The binder, a nanobody, covers a strand-rich face of a PH domain-containing protein, along with part of a helix and the C-terminal tail.

Target sequence: MLREKELNIKPRIYKVEYILNVDGLVDEREIYFEAESNSEAIHKWVRYFHLDPYVSFVCCTEVPIQWN

Starting nanobody: EVQLVESGGGLVQPGRSLTLSCAASGFTVSTSTIGWYRQAPGKQRELVAAISGSSILYADSVKGRFTISRDNAKNSIYLQMNSLRPEDTALYYCAKQEDSDEIVFGEPYFDYWGQGTQVTVSS

Numbering is sequential along each chain, not by antibody convention. Initially, the binder's CDR3 pairs backbone to backbone with target Tyr32 and Glu34 and reaches Lys44 and Tyr48 on the helix, while CDR2 follows the tail from Ile65 to Asn68. All structures and binding outcomes here are computed predictions, not measurements.

Binder Leu57, in CDR2, rests against target Tyr32 and Ile65, and binder Tyr109, in CDR3, against target Ile31 and Tyr48. In what direction, if any, would L57V + Y109F move predicted binding?

Upward, and this becomes the working design. Val57 meets target Ile13 and Tyr32, while Phe109 keeps the tyrosine's partners. The pose shifts: binder Asp60 gains a salt bridge to target Lys15, and binder Glu102 a hydrogen bond to Tyr48, but CDR2 loses its backbone bonds to Gln66 and Asn68. The new polar contacts may outweigh that loss, though neither substitution can be credited alone.

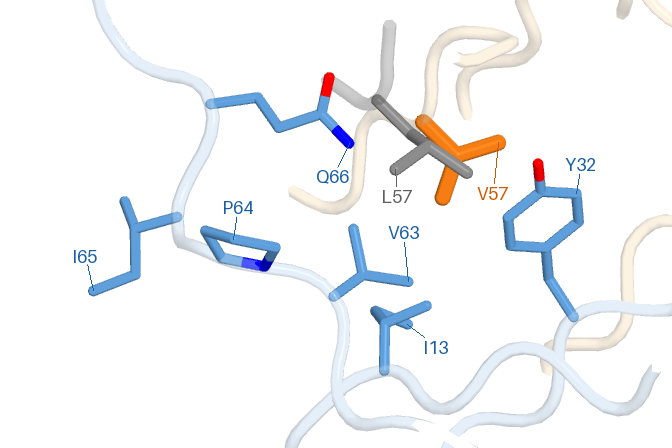
L57V, with the old side chain gray, the new one orange, and target residues including Ile13, Tyr32 and Ile65 blue. Each close-up shows one of several predicted models, with close polar atoms joined by dashes; some don't hold up in repeat predictions, and the text doesn't count them.

Binder Val57 now lies against target Ile13 and Tyr32. Is predicted binding preserved, improved, or reduced following V57T?

Greatly reduced, with no reliable pose. Threonine has nearly valine's shape, so the likely cost is placing a hydroxyl against a nonpolar patch.

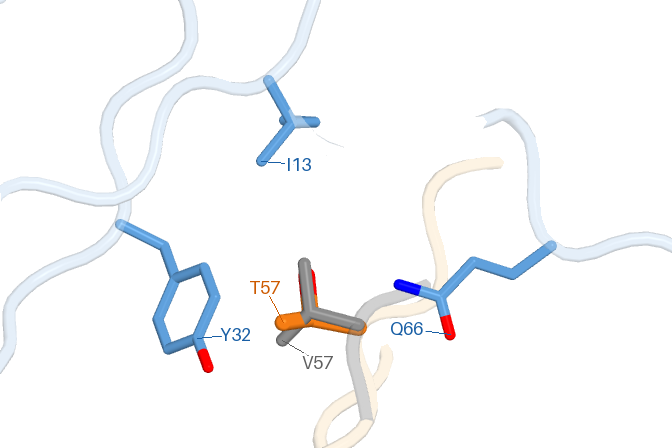
V57T laid onto the earlier pose, beside target Ile13, Tyr32 and Gln66.

In CDR3, Phe105 leans on target Tyr32 and shares a backbone hydrogen bond with it. Predicted gain, loss or no change from F105W?

A large loss. The binder cannot be placed with confidence, perhaps because the larger indole does not fit beside the paired backbones.

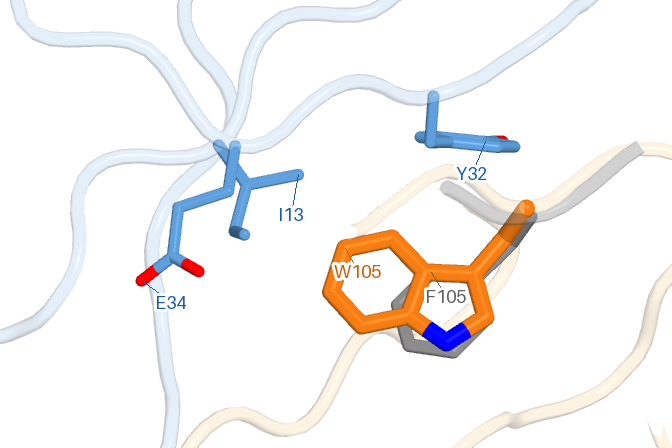
F105W with target Ile13, Tyr32 and Glu34.

Tyr58, in CDR2, lies against Gln66 of the target's tail. Which way, if at all, would Y58N move modelled binding?

Downward. Asn58 gives up that contact and only grazes target Tyr32. A short amide probably cannot replace the ring's broad packing surface.

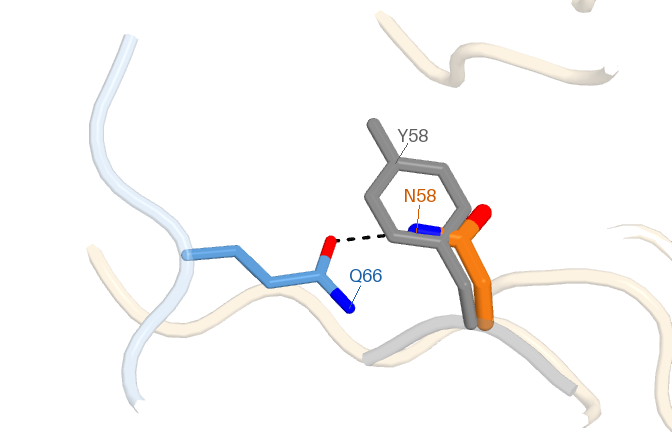
Y58N with target Gln66.

Gly106, in CDR3, just brushes target Glu30 and Ile31. Is binding expected to hold, improve, or decline after G106D?

It declines sharply, and no dependable complex emerges. Aspartate may crowd the strand, and its charge could repel Glu30.

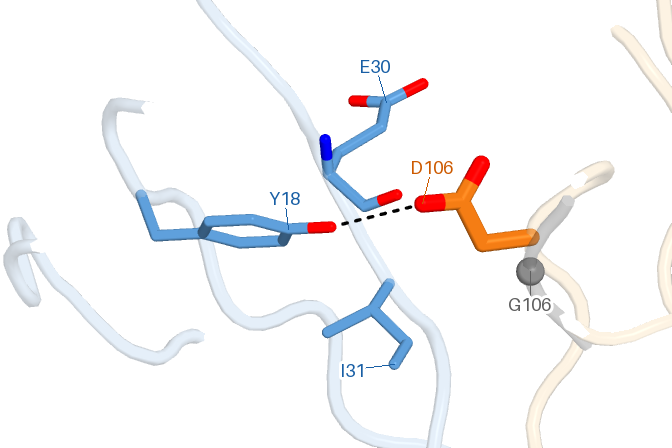
G106D with target Tyr18, Glu30 and Ile31.

This step returns to binder Val57, beside target Ile13 and Tyr32. Computed gain, loss or no change from V57M?

A large loss, leaving the pose uncertain. Methionine is nonpolar too, so its longer, more flexible shape may be the difficulty.

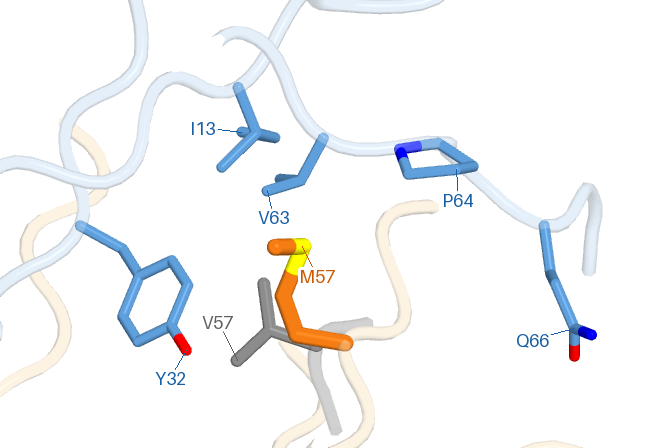
V57M with target Ile13, Tyr32 and nearby tail residues.

Glu102, in CDR3, hydrogen-bonds to Tyr48 on the target's helix. In what direction would E102S take predicted binding?

Steeply downward, with no trustworthy placement. Serine is probably too short for that bond, and it lacks a charge to complement nearby target Lys44.

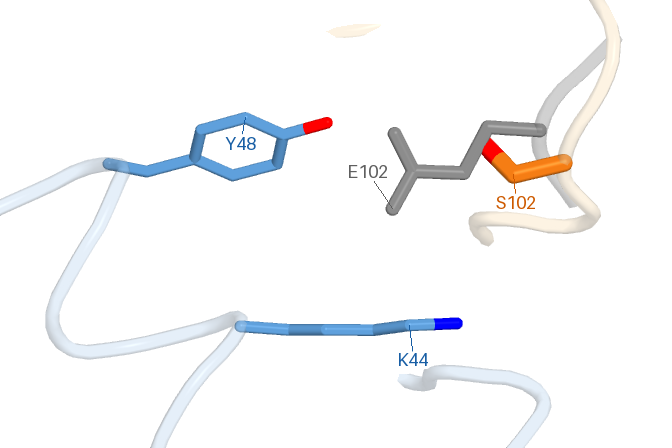
E102S with target Lys44 and Tyr48.

Binder Phe105 meets target Tyr32 through both packing and backbone pairing. Is modelled binding preserved, improved, or reduced following F105I?

Improved, and the substitution joins the working design. Ile105 keeps both interactions. Elsewhere, binder Ile103 gains packing against target Ile13, and binder Ser54 a backbone-mediated hydrogen bond to target Lys10. A more compact hydrophobic side chain may let CDR3 settle better along the strand.

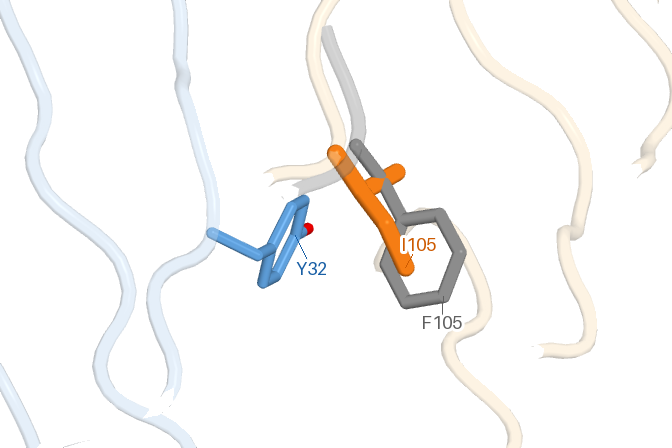
F105I with target Tyr32.

Binder Phe109 sits against target Ile31 and Tyr48. Expected gain, loss or no change from F109I?

A large loss, and the binder finds no convincing position. Isoleucine probably lacks the reach and flat face that let a ring touch strand and helix together.

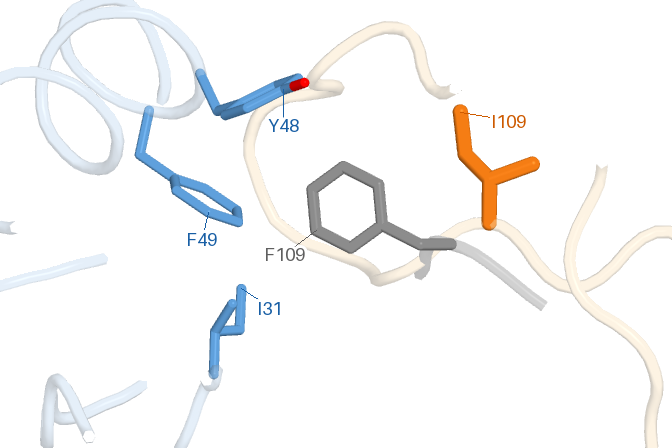
F109I laid onto the earlier pose, beside target Ile31, Tyr48 and Phe49.

Binder Ile105 touches target Tyr32 and pairs with its backbone. Where, if anywhere, would I105Y move computed binding?

Far downward, with the pose unresolved. As with tryptophan, bulk may be the problem. Since phenylalanine holds a pose here, tyrosine's hydroxyl may add a penalty of its own.

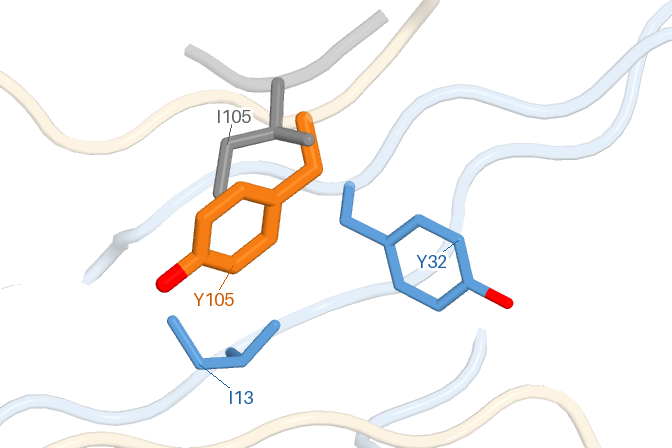
I105Y with target Ile13 and Tyr32.

In CDR3, Pro108 makes no consistent target contact, while Phe109 meets target Ile31 and Tyr48. Is predicted binding preserved, improved, or reduced following P108V + F109Y?

Greatly reduced, with no reliable contacts to inspect. Tyr109 is accommodated in the starting design, which suggests that proline helps shape the loop, but this step cannot separate the two substitutions.

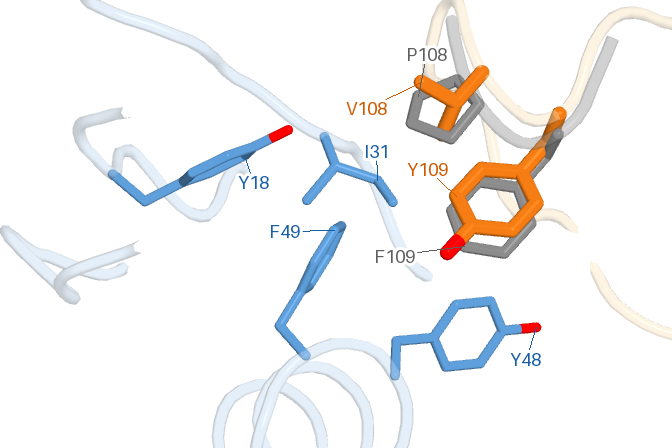
P108V + F109Y with target Tyr18, Ile31, Tyr48 and Phe49.

Ile103, in CDR3, nestles against target Ile13 and Glu34 and pairs with the latter's backbone. Modelled gain, loss or no change from I103R?

A large loss, without a credible pose. Although Glu34 offers an opposite charge, arginine probably suits the nonpolar surface around Ile13 poorly.

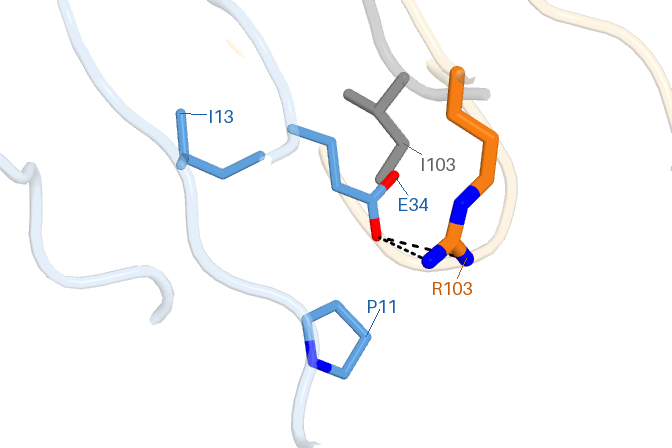
I103R with target Pro11, Ile13 and Glu34.

With Ile105 in the working design, binder Val57 rests on target Tyr32 alone. In what direction would V57T move predicted binding in this setting?

Sharply downward again, and the placement is uncertain. The repeat supports the inference that this position needs a nonpolar surface.

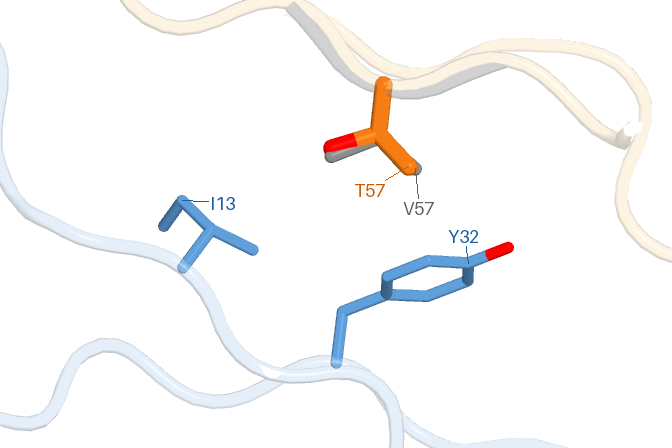
V57T laid onto the earlier pose, beside target Ile13 and Tyr32.

Binder Val57 therefore remains against target Tyr32. Is computed binding maintained, improved, or reduced after V57L?

Improved, and the working design takes back its starting leucine. Leu57 still meets Tyr32, but the pose shifts. Binder Ser54 trades its bond to target Lys10 for packing against Trp67 and Asn68 and a backbone bond with Asn68. Binder Glu102 loses its bond to Tyr48, and Ile103 its packing against target Glu34. Leucine's extra reach may seat CDR2 better along the tail.

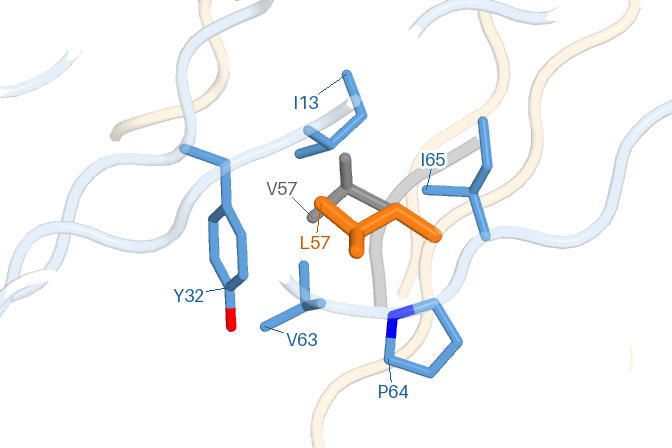
V57L with target Ile13, Tyr32, Val63, Pro64 and Ile65.

Binder Gly106 still only skims target Glu30 and Ile31. Predicted gain, loss or no change from G106A?

A large loss. Both Ala106 and binder Val104 gain packing against Ile31, so the contacts do not explain it. The loop may need a backbone conformation that glycine adopts most easily.

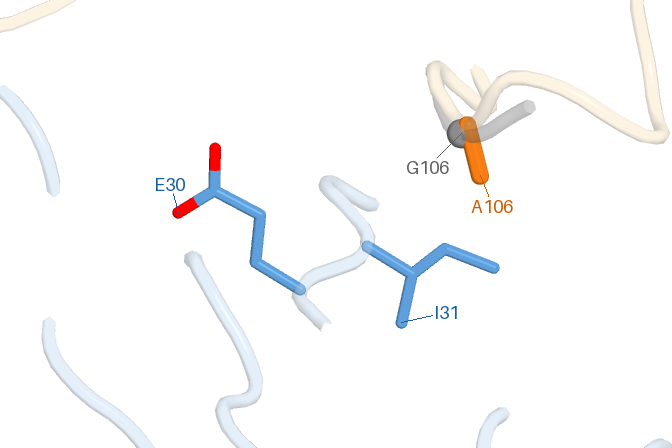
G106A with target Glu30 and Ile31.

Binder Ile105 packs and pairs with target Tyr32, and Gly106 lightly touches target Glu30 and Ile31. Which way, if any, would I105L + G106N move modelled binding?

Far downward, with no settled pose. Losing glycine could be enough, given the aspartate and alanine results, so leucine's own effect remains unknown.

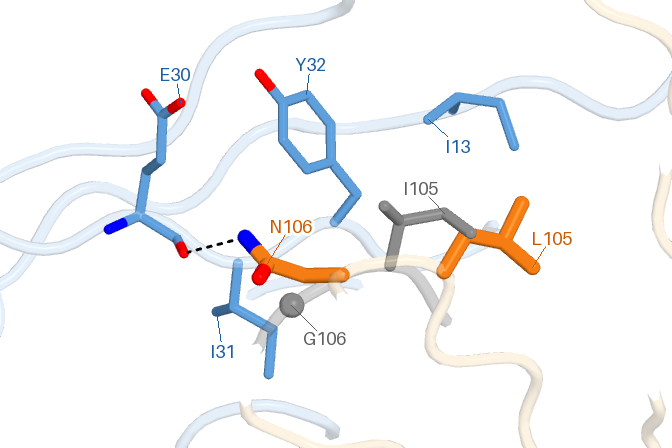
I105L + G106N with target Ile13, Glu30, Ile31 and Tyr32.

The best design overall is the working design after V57L. It differs from the start by F105I + Y109F, has a confidently modelled interface, and is predicted to bind far better.

Final nanobody: EVQLVESGGGLVQPGRSLTLSCAASGFTVSTSTIGWYRQAPGKQRELVAAISGSSILYADSVKGRFTISRDNAKNSIYLQMNSLRPEDTALYYCAKQEDSDEIVIGEPFFDYWGQGTQVTVSS

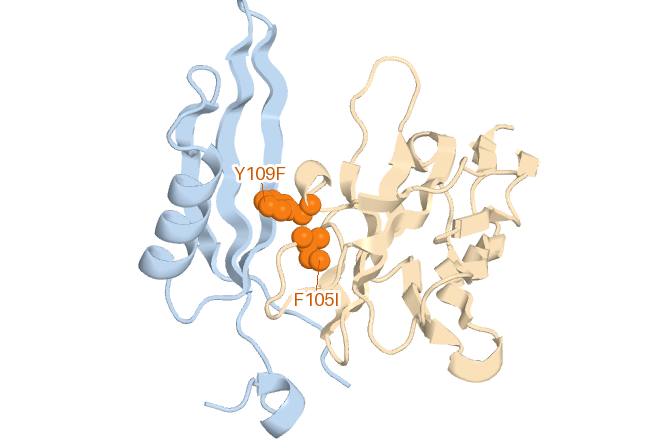
The final complex, with the target pale blue, the binder pale orange, and the side chains changed by F105I + Y109F as orange spheres.

Against this target, the predictions favor a CDR3 that pairs with the backbone of Tyr32 and Glu34 and covers the neighboring surface with nonpolar side chains. Binder Ile103 lies on target Pro11 and Ile13, Val104 on Phe33, a compact Ile105 on Tyr32, and an aromatic Phe109 on Ile31 and Tyr48. In CDR2, they favor Leu57 against Tyr32, with Ser54 and Ile56 bonding to the tail's backbone. Polar contacts complete the interface: binder Glu102 and Asp60 form salt bridges with target Lys44 and Lys15, respectively, and framework Gln44 hydrogen-bonds to target Glu28 and Arg29.

The predictions also favor keeping binder Gly106, Tyr58 and possibly Pro108, although none makes a substantial final contact. They disfavor threonine or methionine at 57, serine at 102, arginine at 103, tyrosine or tryptophan at 105, and isoleucine in place of the ring at 109.